The starting design was a 90-residue helical minibinder set against a CdiI immunity protein domain-containing protein from Gammaproteobacteria. All structures and binding outcomes here were computed predictions, with nothing measured experimentally.

Target sequence: MKNDEKVVSAIFEELFFDNLPRYKNLLSGNLSVGSDAYSKASCVISNLGNEERDAIFSFLKLVIADTASVIFGTVDGSHFPNGIIEDFKLMYGTDEIQGCLQDYFIAQAEAAGTYK

Starting design: MEEIIDKIKDLLKKASRELSELPNYEFYRKLREGIMEFKALVKAYREYEEAGGEDEELEEYIYERLEEVYENLKERIEEVKEEVKEALSQ

Structure prediction before any mutation:
Amino acid sequence: MKNDEKVVSAIFEELFFDNLPRYKNLLSGNLSVGSDAYSKASCVISNLGNEERDAIFSFLKLVIADTASVIFGTVDGSHFPNGIIEDFKLMYGTDEIQGCLQDYFIAQAEAAGTYK
Amino acid sequence: MEEIIDKIKDLLKKASRELSELPNYEFYRKLREGIMEFKALVKAYREYEEAGGEDEELEEYIYERLEEVYENLKERIEEVKEEVKEALSQ
């Protein structure tokens, strides 16, 4: 596996197999510690049925995936936020890995059914 | 050379804003071929510069290919705009 694919795959796993379940557990467990965004979301979600909660978490997957896609695309030179005029280089050790990050990410997300 | 590269970046930036109905992954997929060609040509030009340059035929070739990418992306963007317009007007 090439380093660019390896880095993208590791980040994909972090986002969807580690972080997303963590959010699901925190919100389901009602472990609120204040009036922050987690506490407010937990309160709202606790009043929903299973179908409604599934719809919200499916949408969160899309938001997370599209956010990562924007970041990878910006580093790759495929996406140009306001004020970004220079090209990026992304180094993994001595290996330059930018260029196809967004492609690998979208392909992996499609294969995992993230956009459904 | 930087002028054509900047024109293509501006074209894509404008298209992204005009096609706000599409999430970023769909925008990218609909324009992927042109974007990939653009990135490959920019990479080739940066490597050419790092090697010292000094090959007018190669530089002219890259420039002409970037001009083709610009025109092809413009056409593709208009096609995508029509596809979105049709999808919204059931």
């Amino acid at each position: 596996m090439k380093n660019d694919e390896k880095v993208v795959s590791a980040i994909f796993e972090e986002l969807f197999f580690d972080n997303l379940p963590r959010y699901k557990n925190l919100l389901s467990g009602n472990l609120s510690v204040g009036s922050d965004a987690y506490s407010k979301a937990s309160c709202v979600i606790s009043n929903l049925g299973n179908e409604e909660r599934d719809a919200i978490f499916s949408f969160l997957k899309l938001v997370i995936a599209d956010t990562a896609s924007v970041i990878f695309g910006t580093v790759d030179g495929s996406h140009f936020p306001n004020g970004i005029i220079e090209d990026f280089k992304l180094m993994y050790g001595t290996d330059e890995i930018q260029g196809c990050l967004q492609d690998y990410f979208i392909a992996q997300a499609e294969a995992a059914g993230t956009y459904k | 050379m930087e002028e054509i590269i900047d024109k293509i970046k501006d074209l894509l930036k404008k298209a992204s804003r005009e096609l706000s109905e599409l999430p970023n992954y769909e925008f990218y997929r609909k324009l992927r071929e042109g974007i990939m060609e653009f990135k490959a040509l920019v990479k080739a030009y940066r490597e050419y510069e790092e090697a010292g340059g000094e090959d007018e035929e190669l530089e002219e070739y890259i420039y002409e290919r970037l001009e083709e990418v610009y025109e092809n992306l413009k056409e593709r963007i208009e096609e995508v705009k029509e596809e979105v317009k049709e999808a919204l007007s059931q």

The binder met the target with two helices. On the first, Lys9, Leu12 and Lys13 gathered around target Phe80, and Lys9 also formed a salt bridge with target Asp87. The second began with Asn24 and Tyr25, whose backbones hydrogen-bonded to target Asp66, followed by Tyr28, Arg29 and Arg32 facing the target helix that carries Gln102, Asp103, Ile106 and Glu110. Farther along, binder Ile35 and Lys39 lay against the target loop around Ser78, while binder Arg46 and Glu50 paired with target Asp87 and Lys89, respectively. This design was the first incumbent, meaning the best so far, from which each mutant was made and against which it was judged.

## Mutant 1: position 39

Serine in place of Lys39 left predicted binding about the same. From the second helix, the lysine had rested on target Asp76 and Gly77 and hydrogen-bonded to Ser78 and the Gly99 backbone. The short serine only grazed the last two. Binder Lys43 gained a hydrogen bond to the backbone of target Gln98, which may have offset the loss. The swap was not kept.

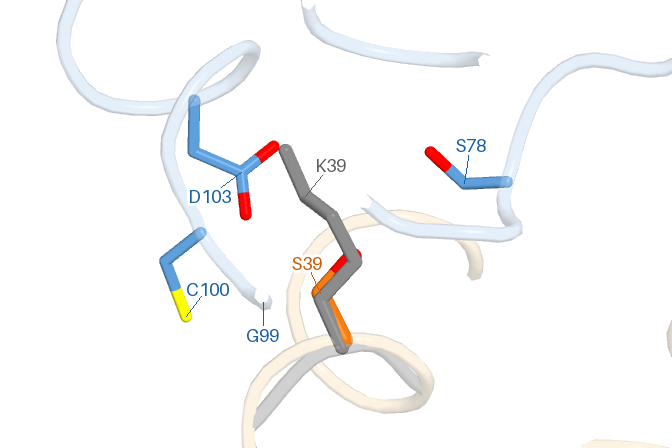
Serine in place of binder Lys39 near target Ser78 and Gly99, with the old side chain overlaid in gray, the new one in orange and target residues in blue. Each close-up shows one of several predicted models, with close polar atoms joined by dashes; the text counts only contacts that most of the models share.

## Mutant 2: positions 10 and 23

With leucine in place of both Asp10 and Pro23, the mutant was predicted to bind more tightly. Asp10, on the first helix, had lacked a stable partner, whereas leucine settled against target Ile85. In the binder's loop, Pro23 had only brushed target Asp66, while leucine lay against both Asp66 and Leu62. Both swaps plausibly helped by covering nonpolar target surface, though neither was tested alone. This mutant became the incumbent.

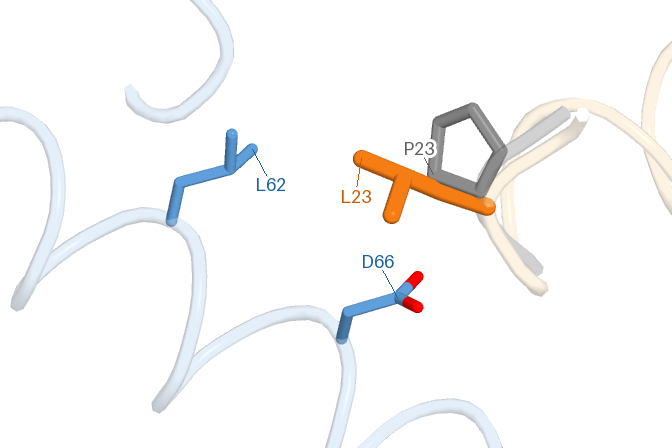
Leucine in place of binder Pro23, with target Leu62 and Asp66.

## Mutant 3: positions 9 and 32

Valine in place of Lys9, together with tyrosine in place of Arg32, was expected to reduce affinity sharply. The lysine had leaned on target Phe80 and Ile85, hydrogen-bonded to the Ile85 backbone and paired with Asp87. Valine kept only the Phe80 contact. On the second helix, tyrosine exchanged the salt bridge to target Asp103 for a hydrogen bond. Removing positive partners from two acidic sites was the likely cost, and the incumbent stayed.

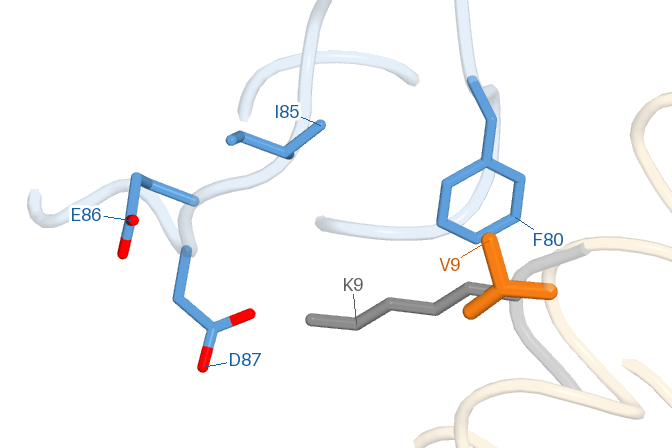
Valine in place of binder Lys9, with target Phe80, Ile85 and Asp87.

## Mutant 4: positions 6 and 28

A mutant with proline in place of Asp6 and methionine in place of Tyr28 was predicted to bind more weakly. The broad tyrosine ring had spanned target Ser78, Gln102, Asp103 and Ile106, but methionine reached only Gln102 and Ile106. Proline gave up a faint contact with target Ile85 and, lacking a backbone NH, may also have strained the first helix. Either swap could have been responsible, and both were dropped.

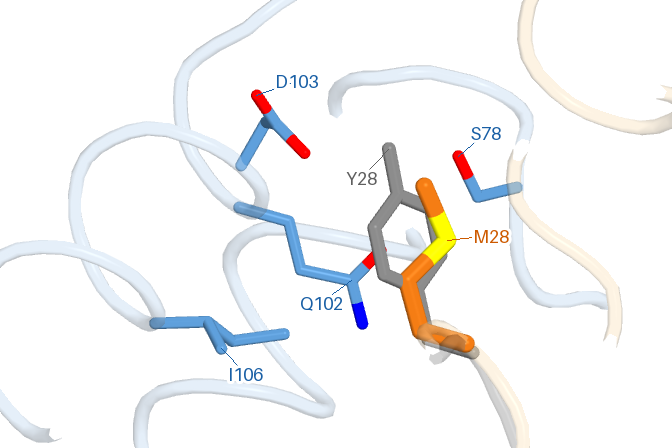
Methionine in place of binder Tyr28, with target Ser78, Gln102, Asp103 and Ile106.

## Mutant 5: positions 10 and 24

Phenylalanine in place of Leu10 and glutamine in place of Asn24 were together expected to reduce affinity. The phenylalanine did not maintain leucine's contact with target Ile85. Glutamine kept its backbone bond to target Asp66 but lost asparagine's hydrogen bonds to target Ser69, Gln102 and the Val70 backbone. One extra methylene can carry an amide past its partners, so fit may have suffered at both positions. Neither swap was retained.

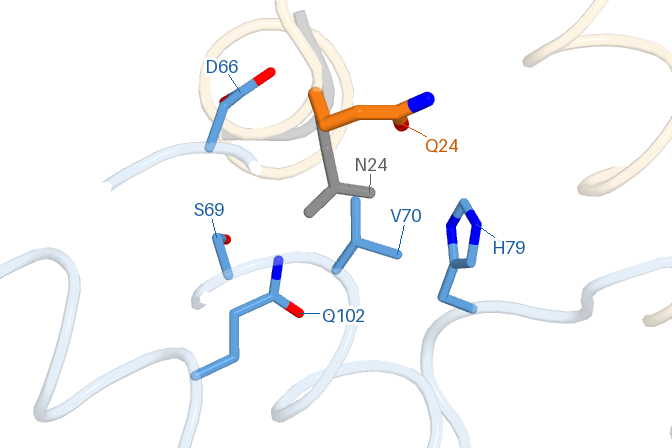
Glutamine in place of binder Asn24, with target Asp66, Ser69, Val70 and Gln102.

## Mutant 6: positions 23 and 32

Given lysine in place of Leu23 and tryptophan in place of Arg32, the binder was predicted to bind more weakly. Lysine merely skimmed target Leu62 and Asp66, where leucine had sat snugly. Tryptophan offered target Asp103 a hydrogen bond instead of a salt bridge. Binder Arg29 took up a salt bridge with that aspartate, apparently without making up for the combined losses. The incumbent stood.

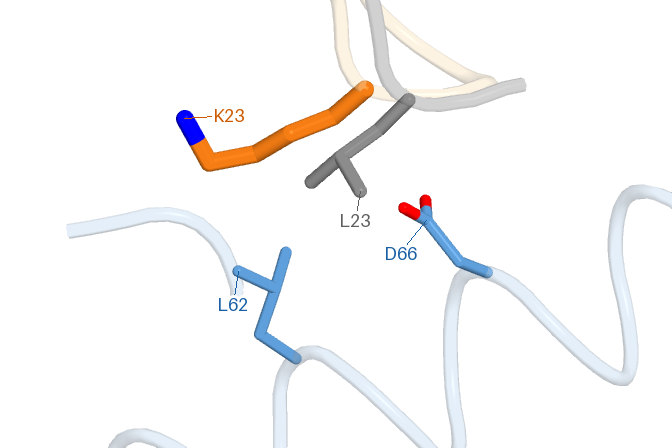
Lysine in place of binder Leu23, with target Leu62 and Asp66.

## Mutant 7: position 47

Lysine in place of Glu47 made little difference to expected affinity. Neither side chain at this second-helix position held a lasting contact with the target, which probably explains why the charge reversal was tolerated. A salt bridge appeared between binder Lys39 and target Asp76 without evident benefit, and the swap was set aside.

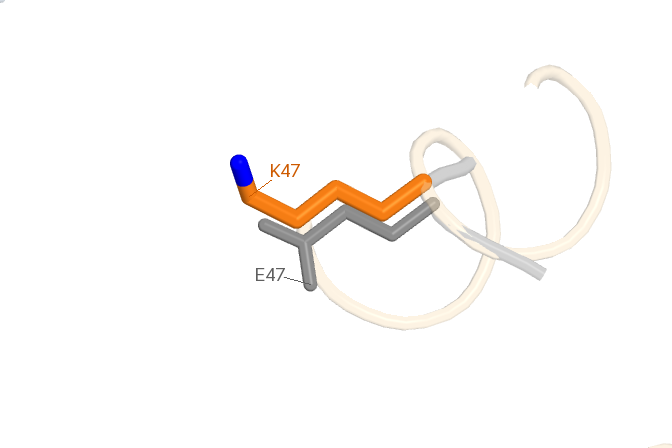
Lysine in place of binder Glu47, with no target residue close enough to be drawn.

## Mutant 8: position 9

Methionine in place of Lys9 was expected to reduce affinity. Similar in length to lysine, it preserved the contacts with target Phe80 and Ile85, but neither hydrogen-bonded to the Ile85 backbone nor paired with Asp87. New contacts from binder Asn24 to target His79 and from binder Phe38 to target Phe80 did not compensate. Because this swap came alone, it pointed to the value of lysine's charged tip. The incumbent kept its lysine.

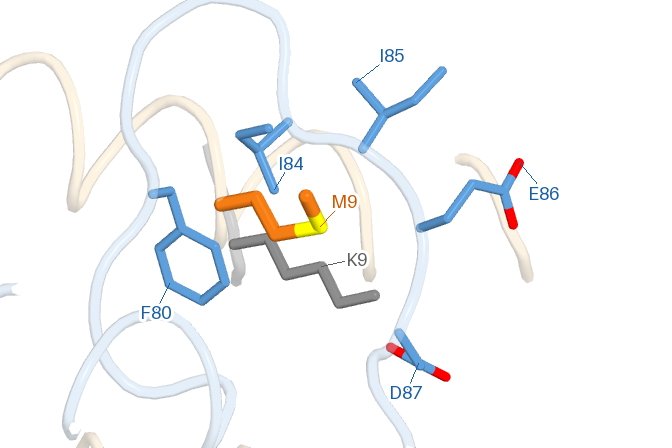
Methionine in place of binder Lys9, with target Phe80, Ile85 and Asp87.

## Mutant 9: positions 9 and 50

When methionine in place of Lys9 was joined by lysine in place of Glu50, the mutant was predicted to bind far more weakly. Methionine now touched only target Phe80. On the second helix, the glutamate's salt bridge with target Lys89 gave way to two positive charges close together. Since methionine alone had cost less, this switch from attraction to repulsion probably deepened the loss. Both swaps were discarded.

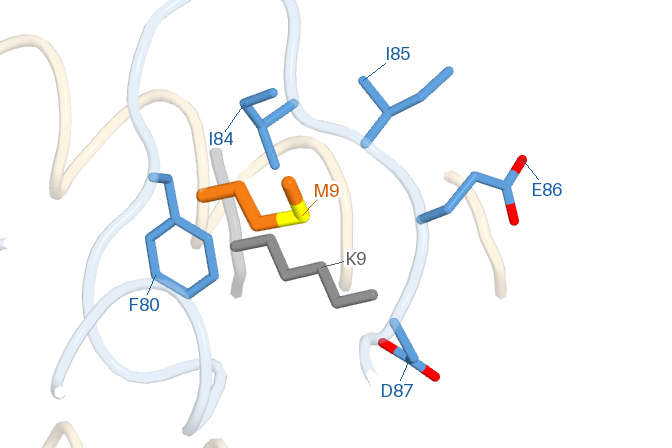
Methionine in place of binder Lys9 in this mutant, beside target Phe80 and Ile84 through Asp87.

## Mutant 10: positions 25 and 39

Predicted binding held roughly steady with phenylalanine in place of Tyr25 and valine in place of Lys39. Phenylalanine kept tyrosine's contacts with target Asp66, Ile106 and Tyr115, suggesting that the hydroxyl was dispensable. Valine lost lysine's hydrogen bonds but nestled against target Ser78 and Gly99, perhaps an even trade. The incumbent was unchanged.

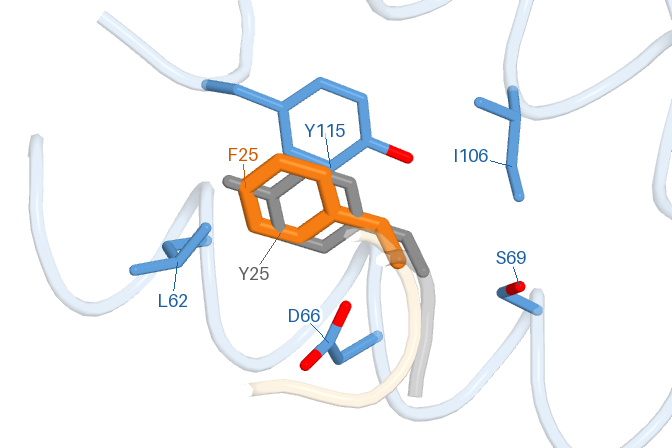
Phenylalanine in place of binder Tyr25, with target Asp66, Ile106 and Tyr115.

## Mutant 11: position 13

Isoleucine in place of Lys13 was expected to leave affinity much as it was. In the incumbent, this first-helix lysine touched and hydrogen-bonded to target Asn82. Isoleucine rested on target Phe80 instead, apparently exchanging a polar contact for a nonpolar one of similar worth. It was not carried forward.

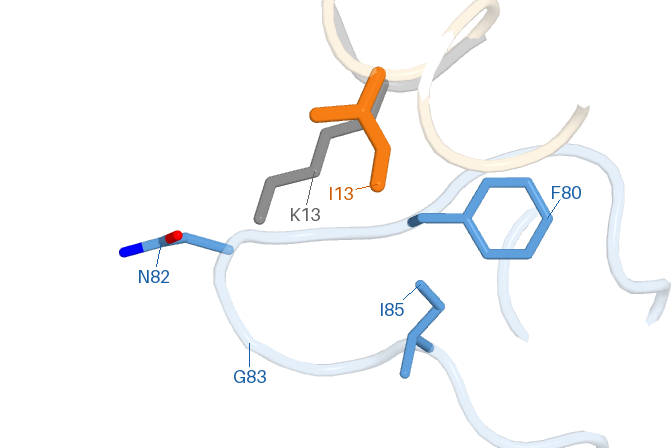
Isoleucine in place of binder Lys13, with target Phe80 and Asn82.

## Mutant 12: positions 13 and 28

Tryptophan in place of Lys13 and leucine in place of Tyr28 gave a mutant predicted to bind far more weakly. Tryptophan lay against target Asn82 without the hydrogen bond. Leucine scarcely reached target Ser69, Gln102 and Ile106, and binder Leu23 slipped off target Leu62 and Asp66. As in mutant 4, losing the tyrosine ring was a plausible cause, though not an isolated one. Both swaps were rejected.

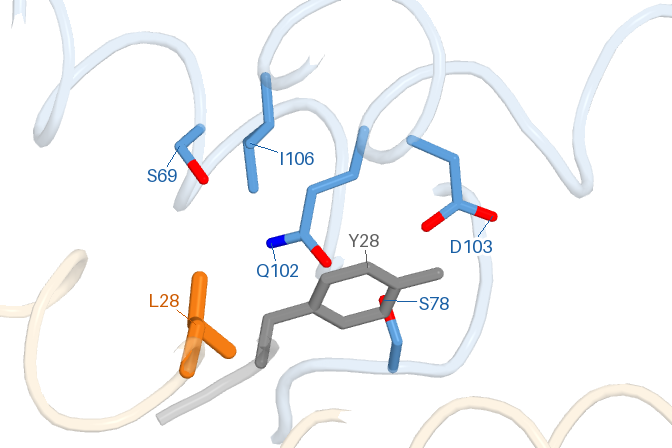
Leucine in place of binder Tyr28, with target Ser69, Gln102, Asp103 and Ile106.

## Mutant 13: position 13

Glycine in place of Lys13 was expected to enhance affinity greatly. Glycine surrendered the contacts with target Asn82 and only brushed Phe80, but other binder residues engaged: Asp6 met target Ile85, Arg17 hydrogen-bonded to the target Phe80 backbone, and Phe38 settled against that same phenylalanine. Although glycine usually destabilizes helices, removing the side chain may have allowed a closer fit than lysine, isoleucine or tryptophan permitted. This mutant became the incumbent.

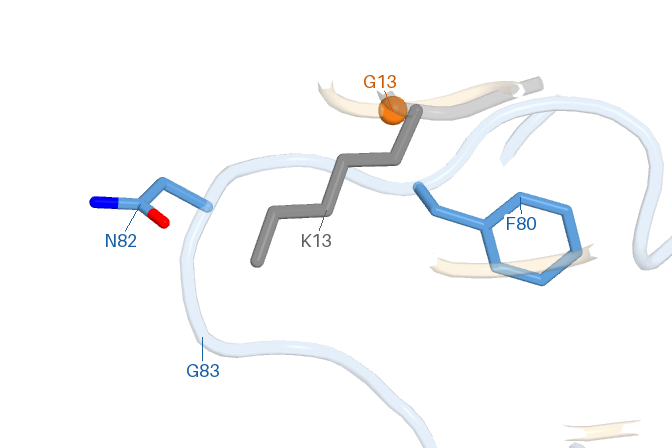
Glycine in place of binder Lys13, with target Phe80, Asn82 and Gly83.

## Mutant 14: positions 39 and 47

With valine in place of Lys39 and lysine in place of Glu47, the binder was predicted to bind more tightly. Valine again traded hydrogen bonds for close contact with target Ser78 and Gly99, while Lys47 found no lasting partner. Binder Arg29 gained a salt bridge to target Asp103, and binder Lys43 a hydrogen bond to the target Gln98 backbone. Both swaps had appeared in neutral mutants, so their own contacts did not explain the gain, which may have depended on their pairing or on Gly13. Both were carried forward.

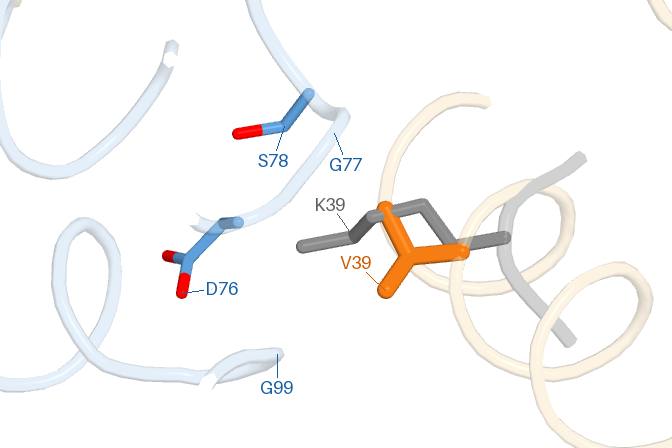
Valine in place of binder Lys39, with target Asp76, Gly77, Ser78 and Gly99.

## Mutant 15: position 9

Isoleucine in place of Lys9 was expected to reduce affinity severely. It still touched target Phe80 and Ile85 but lost the Ile85 backbone bond and the Asp87 salt bridge, while binder Leu10 also let go of Ile85. Nonpolar contact again seemed a poor substitute for lysine's amino group, and the incumbent stayed.

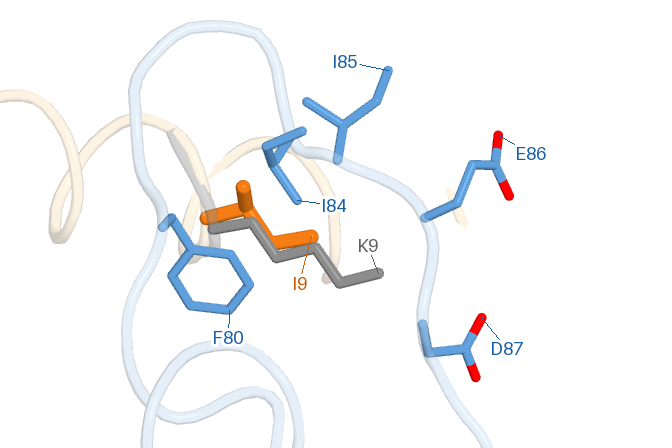
Isoleucine in place of binder Lys9, with target Phe80, Ile85 and Asp87.

## Mutant 16: positions 38 and 46

Carrying isoleucine in place of Phe38 and lysine in place of Arg46, this mutant was predicted to bind more weakly. On the second helix, the smaller isoleucine lost the contact with target Phe80, whereas lysine preserved the salt bridge to target Asp87. The missing ring was the likelier cause, although the swaps were not separated. Neither was kept.

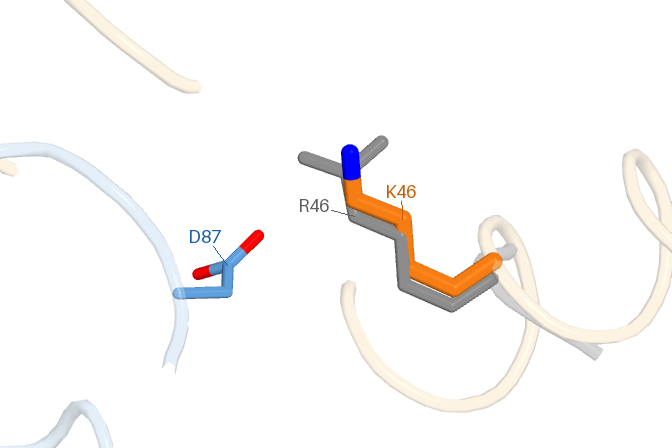
Lysine in place of binder Arg46, with target Asp87.

## The design and its target

Mutant 14 was the best overall, predicted to bind far more tightly than the start, with a confidently modelled interface. It carried Leu10, Gly13, Leu23, Val39 and Lys47.

Final design: MEEIIDKIKLLLGKASRELSELLNYEFYRKLREGIMEFVALVKAYRKYEEAGGEDEELEEYIYERLEEVYENLKERIEEVKEEVKEALSQ

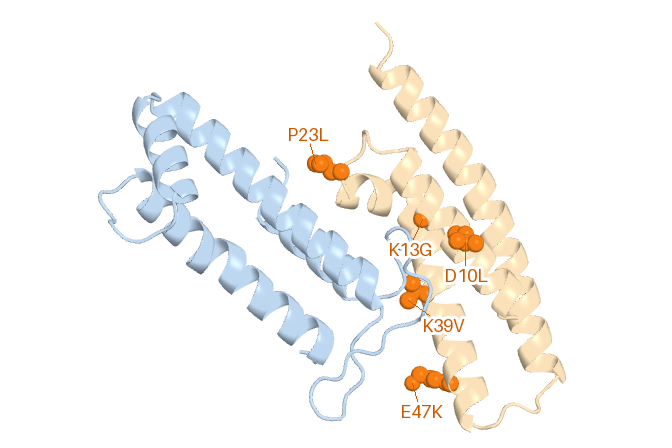
The final complex, with the target in pale blue, the binder in pale orange and side chains that differ from the start as orange spheres.

The predictions favored a binder that matched the target's charges. The clearest case was lysine at position 9, reaching past target Phe80 and Ile85 to Asp87. Paired swaps also supported arginine at 32 opposite target Asp103 and glutamate at 50 opposite target Lys89.

Shape appeared to matter too. Glycine was favored at 13, beside target Phe80. With less certainty, so were phenylalanine at 38 against that ring, leucines at 10 and 23 over target Ile85 and Leu62, asparagine at 24 for its hydrogen bonds, and tyrosine at 28 across target Gln102, Asp103 and Ile106. Positions 25, 39 and 47 were more forgiving. The predictions argued against nonpolar residues at 9 and bulk at 13 and, more tentatively, against a positive charge at 50, a longer amide at 24 or the loss of the rings at 28 and 38.